Interviewer: The target is an Lrp/AsnC family transcriptional regulator from a Candidatus Bathyarchaeota archaeon, possibly a single domain of it: MAGEIAAIINIFVETEWMEKVTEAVASLPEIVDVYEVTGEFDLVAVARANDISEFRRLIKDKVMKIKGIKSTVTSIILYTHKKDGKLIIE

The starting design is a 93-residue minibinder: SAEKERLANEAFRRLVDFIRELRRGGKEVVFRIRFEPGDDPDKLIVIVEVEVGGDVSEEEERRLLRLLREFARALELLMEDDTEVIVRFRRRQ

Here is the predicted structure of the unmutated complex.
């Protein structure tokens, strides 16, 4: 079951808050994957929502309320070409 | 309200559809939405960013800007007093 919006949320986290932020983000039902990553961001989450208004509420009312998050940067998934090792045919 | 949500969803769809069209045509377009806390900790700053490459024509740029501003305005109308929406547009060399 896919929402109308799929997005990748890159999350900057205060160093001492990493464990608590990871747990809180992973607990959100709209979040389908959470990865702790190397690079410019600390966490990468994959989210699904029915539309932009639901996505805004997820970010504004849930994700950004988690203490320890500095900021987020969202990329909208335009197409899923392969998922869980399987090609997606349009 | 349901009307404001509908307008924002439609503006978002039109913007993303055009970005998808440009990307399918091989054009360089980057779209990001940043979320930052405001100076007031109860406030949220939403920054809607688009960058285009030199292969995007002036006409394509004007249409993209119009769609971006329509989305940002629709999002702003949804916002309560606790959210600020900022538009950023940049052309790469």

Where do they meet?

Designer: The target offers a helical stretch, including Ile52, Ser53, Arg56, Arg57, Lys60 and Met64, and a strand from Lys70 to Ile76, followed by a loop bearing Leu78 and Tyr79. The binder faces this site with helices and strands of its own. All structures and outcomes here come from computation, not from measurement. Each candidate is built on the best design so far, the reference, and compared with it.

Interviewer: What does Leu75Lys do in the binder's second helix?

Designer: Leu75 only grazes target Arg56. The candidate is predicted to bind far more weakly, and it cannot be placed reliably on the target. A positive charge beside that arginine is a plausible cause.

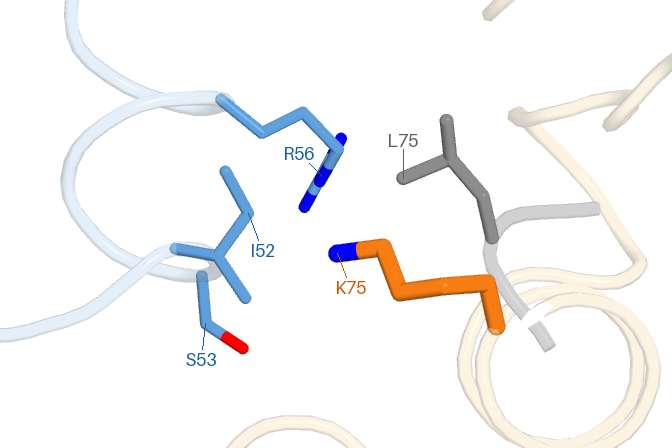
Leu75Lys is shown with the old side chain in gray, the new one in orange, and target Ile52, Ser53 and Arg56 in blue. The close-ups each come from a single predicted structure, whose polar contacts are dashed; only those that persist from model to model count as bonds in the text.

Interviewer: And Arg24Gln, in the first helix?

Designer: Arg24 lies against target Tyr79 and hydrogen-bonds to it. Computed binding goes down. Glutamine makes no lasting contact, and binder Arg20 loses its hydrogen bond to the backbone of target Leu78, suggesting a looser hold on that loop.

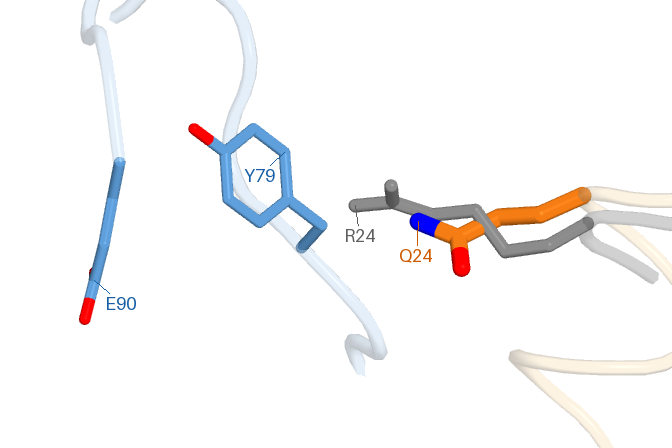
Arg24Gln is shown with target Tyr79 and Glu90.

Interviewer: What about Ile33Ser, in the first strand?

Designer: Ile33 pairs with target Thr74 through a backbone hydrogen bond. The substitution is predicted to weaken binding. Serine keeps that bond, so the contacts offer no explanation. Perhaps the branched, hydrophobic isoleucine is better at holding the strand in shape.

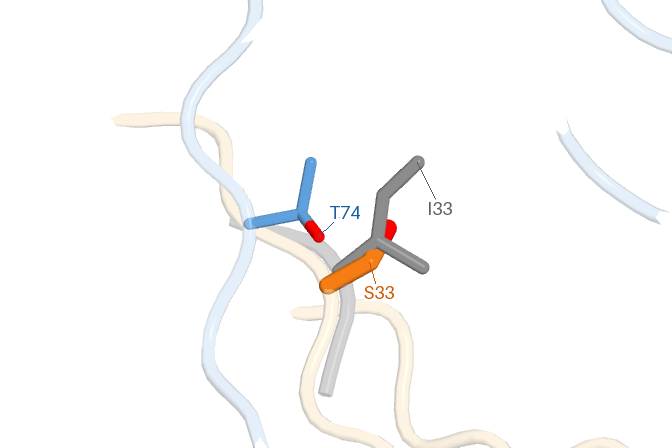
Ile33Ser is shown with target Thr74.

Interviewer: How does Leu44Glu fare in the second strand?

Designer: Leu44 rests against target Lys60 and Met64. Predicted binding is reduced. Glutamate still touches the lysine, without forming a salt bridge, and loses the methionine. This spot seems to prefer a nonpolar surface to a complementary charge.

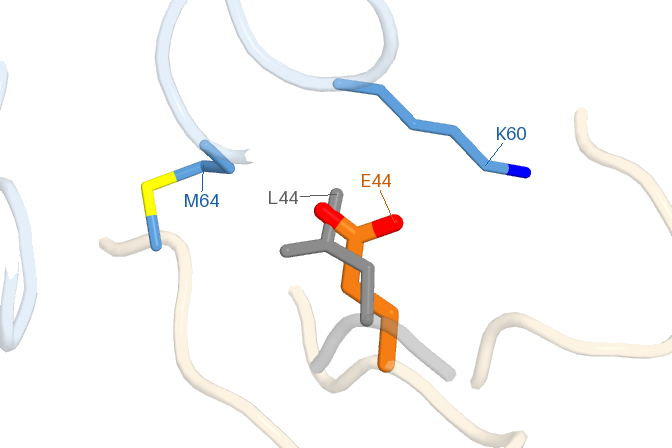
Leu44Glu is shown with target Lys60 and Met64.

Interviewer: What happens with Glu5Phe, in the first helix?

Designer: Glu5 contacts target Ser53 and forms a salt bridge with target Arg57. Computed binding drops sharply, and no dependable arrangement of the complex emerges. Phenylalanine cannot pair with the arginine's charge that way, and its ring may also crowd this polar patch.

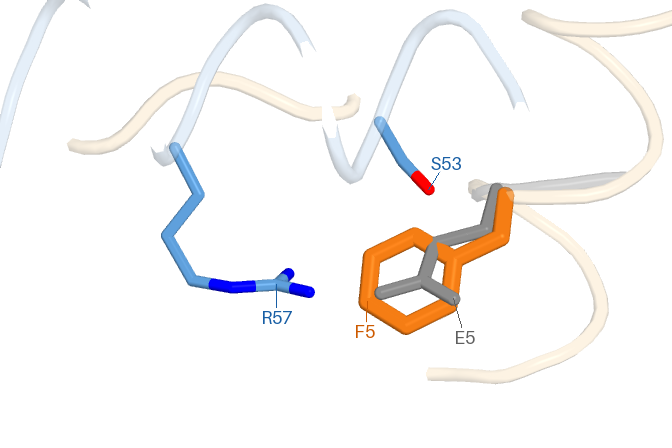
Glu5Phe is shown with target Ser53 and Arg57.

Interviewer: And Phe12Met, further along that helix?

Designer: Phe12 nestles among target Ile5, Ile52 and Ile76. Methionine is predicted to diminish binding greatly, leaving the binder's position uncertain. It is hydrophobic too, but a flexible chain probably fills this patch less well than a broad, rigid ring.

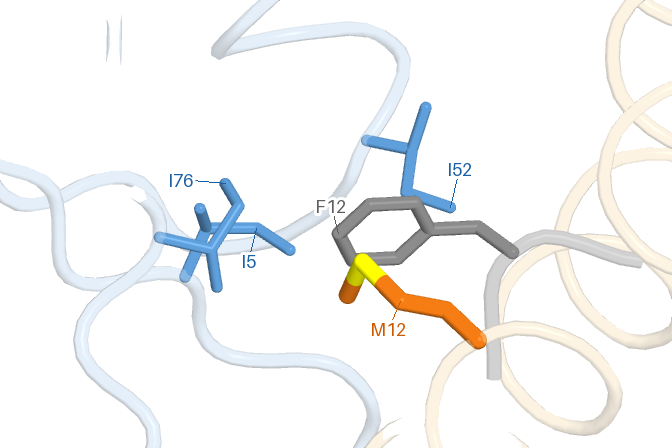
Phe12Met is shown with target Ile5, Ile52 and Ile76.

Interviewer: What comes of Phe31Lys + Leu78His?

Designer: Phe31, in the first strand, lies against target Ile76, while the binder's Leu78, in the second helix, brushes target Ser53 and Arg56. This candidate is predicted to bind much more weakly, with no trustworthy placement. Putting a charge against the isoleucine could be costly, but neither substitution can be blamed individually.

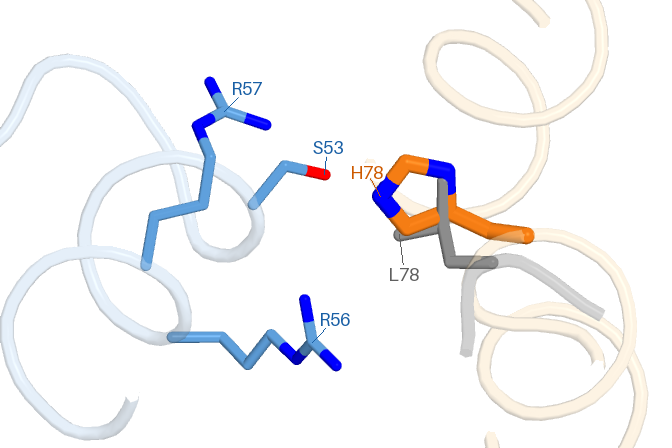
The binder's Leu78His is shown with target Ser53, Arg56 and Arg57.

Interviewer: How about Phe12Ile + Leu44Phe?

Designer: Phe12 occupies the target's isoleucine cluster, and Leu44 meets target Lys60 and Met64. Predicted binding is greatly reduced, and the complex is too uncertain to read contacts from. Losing the ring at position 12 would fit the methionine result, though added bulk at 44 may contribute.

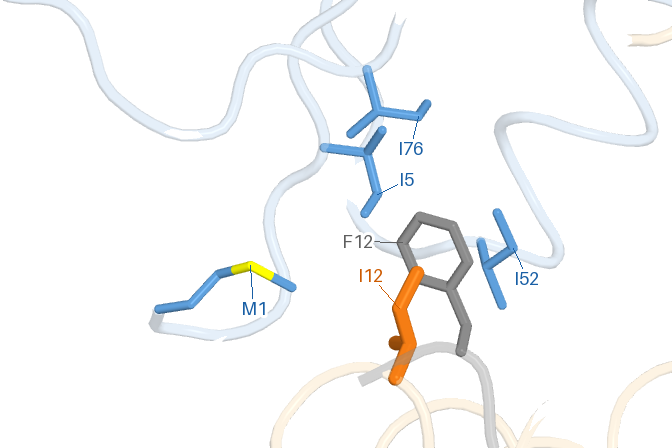
Phe12Ile is shown with target Met1, Ile5, Ile52 and Ile76.

Interviewer: What does Phe35Val do in the first strand?

Designer: Phe35 presses against target Phe55, Ile59 and Met64, and its backbone pairs with target Thr72. The candidate is predicted to bind far more tightly and becomes the reference. Valine gives up Phe55 but keeps the rest, and binder Met79 now reaches target Lys60. A smaller side chain that favors strands may let the two surfaces settle together better.

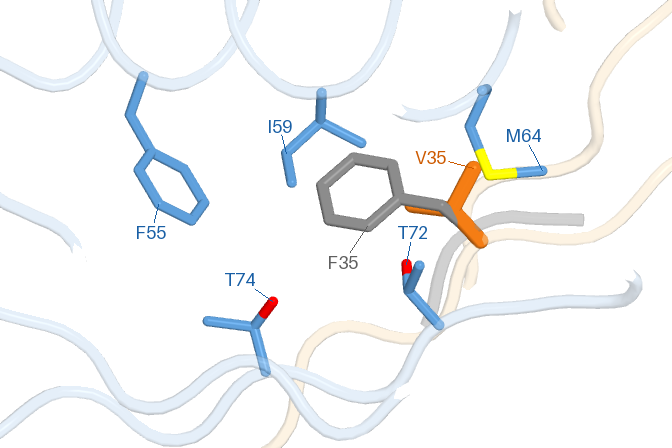
Phe35Val is shown with target Phe55, Ile59, Met64, Thr72 and Thr74.

Interviewer: With Val35 carried forward, what about Ile19Leu + Arg24Ile in the first helix?

Designer: Ile19 has no consistent target contact, and Arg24 hydrogen-bonds to target Tyr79. Predicted binding is essentially unchanged, so the reference stays. Leu19 skims target Leu78, and Ile24 skims the tyrosine. The hydrogen bond is therefore dispensable in this setting. Nonpolar contact may compensate in a way glutamine does not, though the two substitutions cannot be separated.

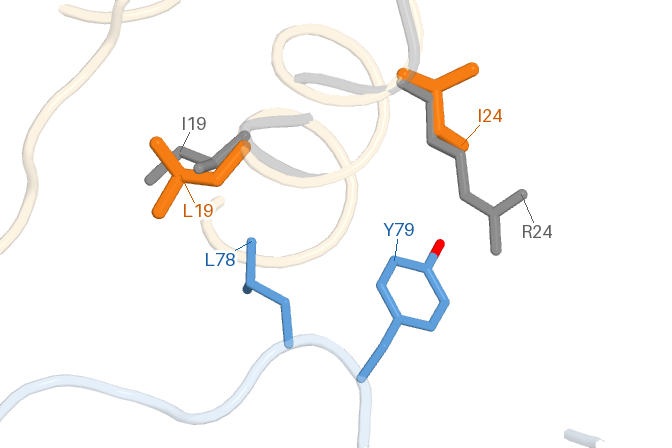
Ile19Leu + Arg24Ile is shown with target Leu78 and Tyr79.

Interviewer: And Phe71Tyr, in the second helix?

Designer: Phe71 leans on target Ile52. Computed binding holds about level, and the substitution is not kept. Tyrosine preserves that contact, so the ring seems to serve either way. Binder Asn9 trades a hydrogen bond to the backbone of target Ile52 for one to target Ser53, while binder Leu78 and Met79 lose contact with target Ser53 and Lys60, respectively.

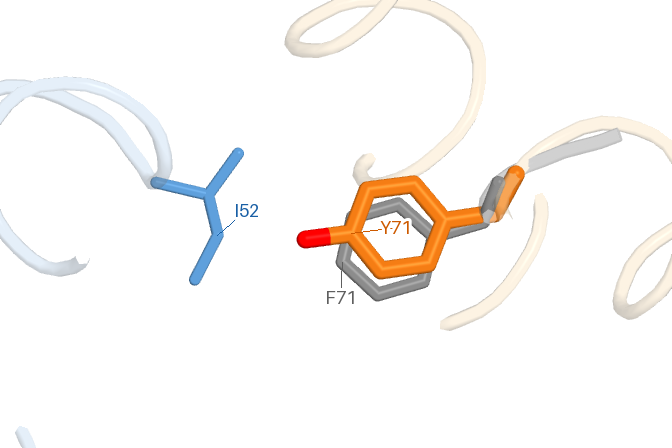
Phe71Tyr is shown with target Ile52.

Interviewer: How does Glu36Tyr fare in the first strand?

Designer: Glu36 lightly contacts target Met64, Lys70 and Ser71. The candidate is predicted to bind about as tightly as the reference, which stands. Tyrosine makes fuller contact with the serine, but that apparently adds little.

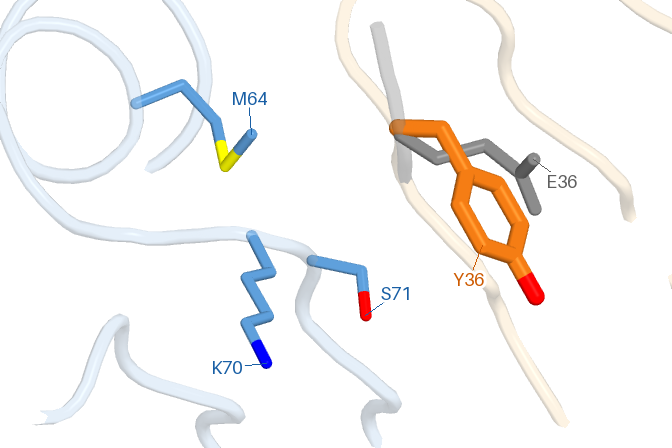
Glu36Tyr is shown with target Met64, Lys70 and Ser71.

Interviewer: What happens with Phe31Leu + Ile33Asn?

Designer: Phe31 covers target Ile76, and Ile33 pairs with target Thr74. Together the substitutions are predicted to weaken binding severely. Leu31 loses the isoleucine and only grazes the threonine, while Asn33 retains the backbone bond. Lost hydrophobic contact and a less stable strand may both matter, the latter echoing Ile33Ser.

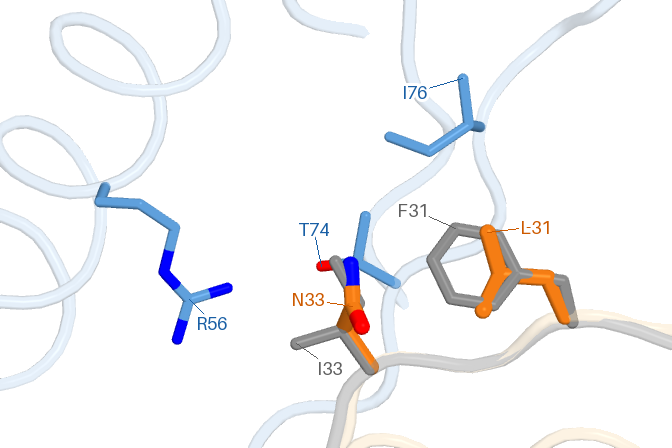
Phe31Leu + Ile33Asn is shown with target Arg56, Thr74 and Ile76.

Interviewer: And Arg34Glu, on the same strand?

Designer: Arg34 lies across target Val73. Computed binding hardly moves, and arginine stays. Glutamate makes the same contact, which probably depends on the side chain's carbon stem more than on its charge.

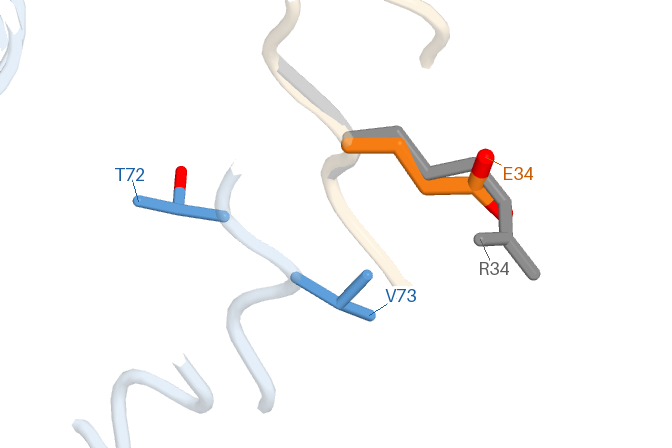
Arg34Glu is shown with target Thr72 and Val73.

Interviewer: What comes of Arg32Glu + Glu36Arg?

Designer: Arg32, also in that strand, rests on target Val73, and Glu36 brushes target Met64, Lys70 and Ser71. Predicted binding is improved, and both substitutions join Val35 in the reference. The new residues touch the same partners as the old, so the contacts do not explain the gain. A more favorable distribution of charge is possible, but neither substitution can take the credit alone.

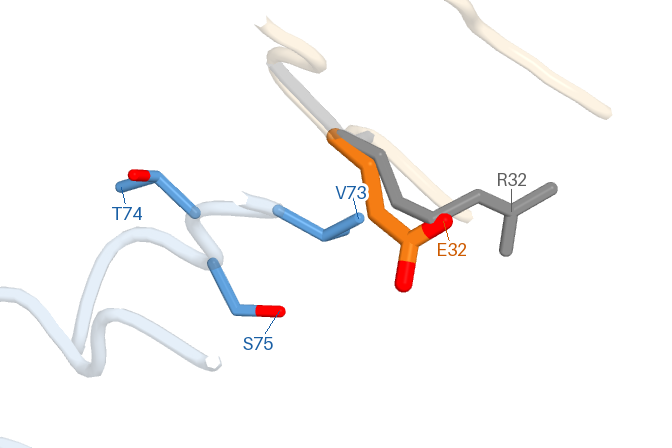
Arg32Glu is shown with target Val73, Thr74 and Ser75.

Interviewer: What does Leu78Phe do in the binder's second helix?

Designer: In this reference, that leucine sits against target Ser53. The substitution is predicted to diminish binding. Phenylalanine contacts both Ser53 and Arg56 on the target, so touching more is no guarantee of a better fit. The ring may be too bulky for this polar surface.

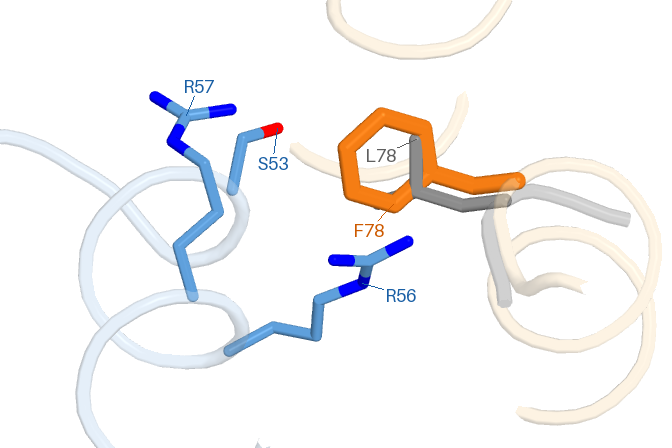
The binder's Leu78Phe is shown with target Ser53, Arg56 and Arg57.

Interviewer: How about Leu75Ala?

Designer: Leu75 makes only glancing contact with target Arg56. Predicted binding is about the same, and leucine stays. Alanine has no persistent target contact, and binder Met79 slips off target Lys60. Since the leucine's bulk seems dispensable, the Leu75Lys result more likely reflects what lysine introduces.

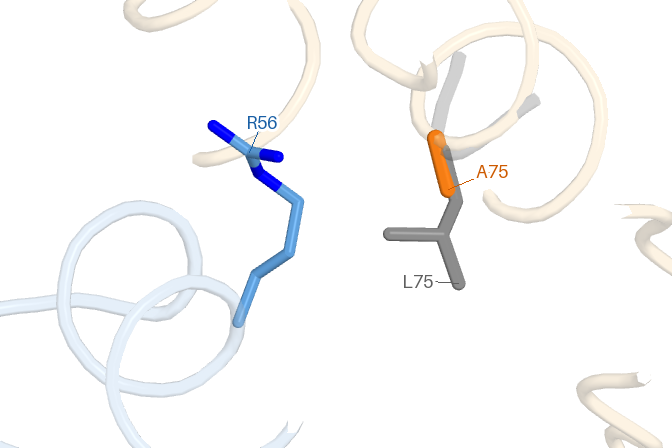
Leu75Ala is shown with target Arg56.

Interviewer: And Leu78Gly + Met79Tyr in the binder?

Designer: Leu78 meets target Ser53, and Met79, in the adjoining loop, lies along target Arg56 and Lys60. Computed binding stays roughly level, so neither is adopted. Glycine just reaches the arginine, and tyrosine keeps both of methionine's partners. Binder Asn9 gains a hydrogen bond to target Ser53, and binder Arg20 gains contact with target Leu78, which may offset the missing side chain.

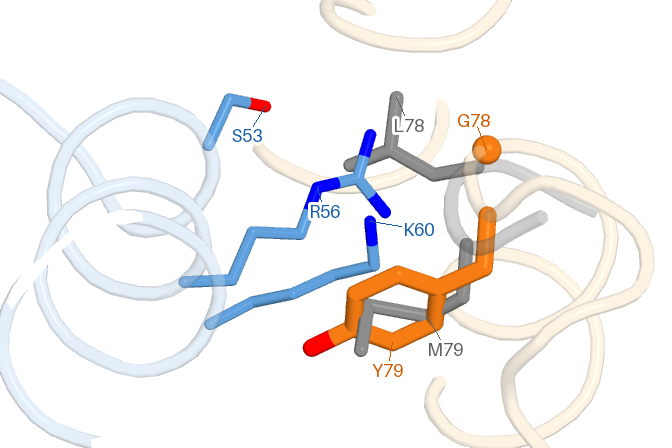
The binder's Leu78Gly + Met79Tyr is shown with target Ser53, Arg56 and Lys60.

Interviewer: Which design comes out best overall?

Designer: The one carrying Arg32Glu + Phe35Val + Glu36Arg. It is predicted to bind far more tightly than the starting design, with a confidently modelled interface. Its sequence is: SAEKERLANEAFRRLVDFIRELRRGGKEVVFEIRVRPGDDPDKLIVIVEVEVGGDVSEEEERRLLRLLREFARALELLMEDDTEVIVRFRRRQ

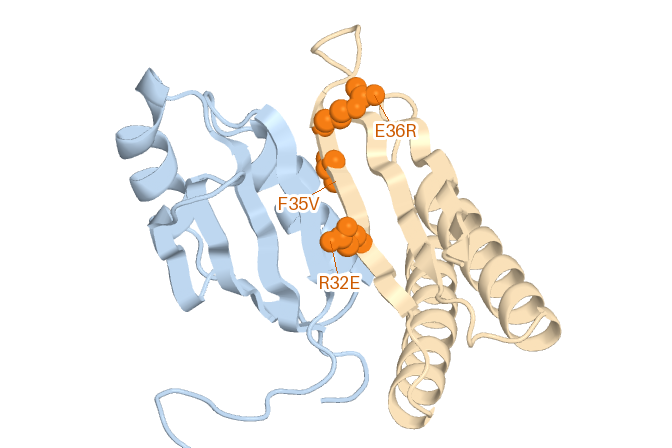
The whole final complex is shown with the target in pale blue, the binder in pale orange and the side chains of Arg32Glu + Phe35Val + Glu36Arg as orange spheres.

Interviewer: So what does this target want from a binder?

Designer: The predictions favor a binder strand whose backbone pairs with target Thr72 and Thr74, with hydrophobic isoleucine at 33 and compact valine at 35. Around it, they favor aromatic Phe12 in the target's isoleucine cluster, nonpolar Leu44 against target Met64, and probably Phe31 on target Ile76, although that position changes only in paired substitutions.

Polar contacts complete the modelled interface: binder Glu5 pairs with target Arg57, binder Glu80 and Asp82 with target Lys60, and binder Asn9 hydrogen-bonds around target Asp51. Of these, only Glu5 is probed by a substitution. Binder Glu32 and Arg36 are favored as a pair, and arginine is preferred to glutamine at 24, beside target Tyr79.

The predictions tolerate a charge reversal at binder position 34, tyrosine at 71 and alanine at 75. They argue against removing the ring at 12, placing polar residues at 33, and introducing glutamate at 44, lysine at 75, or phenylalanine at 5 or 78.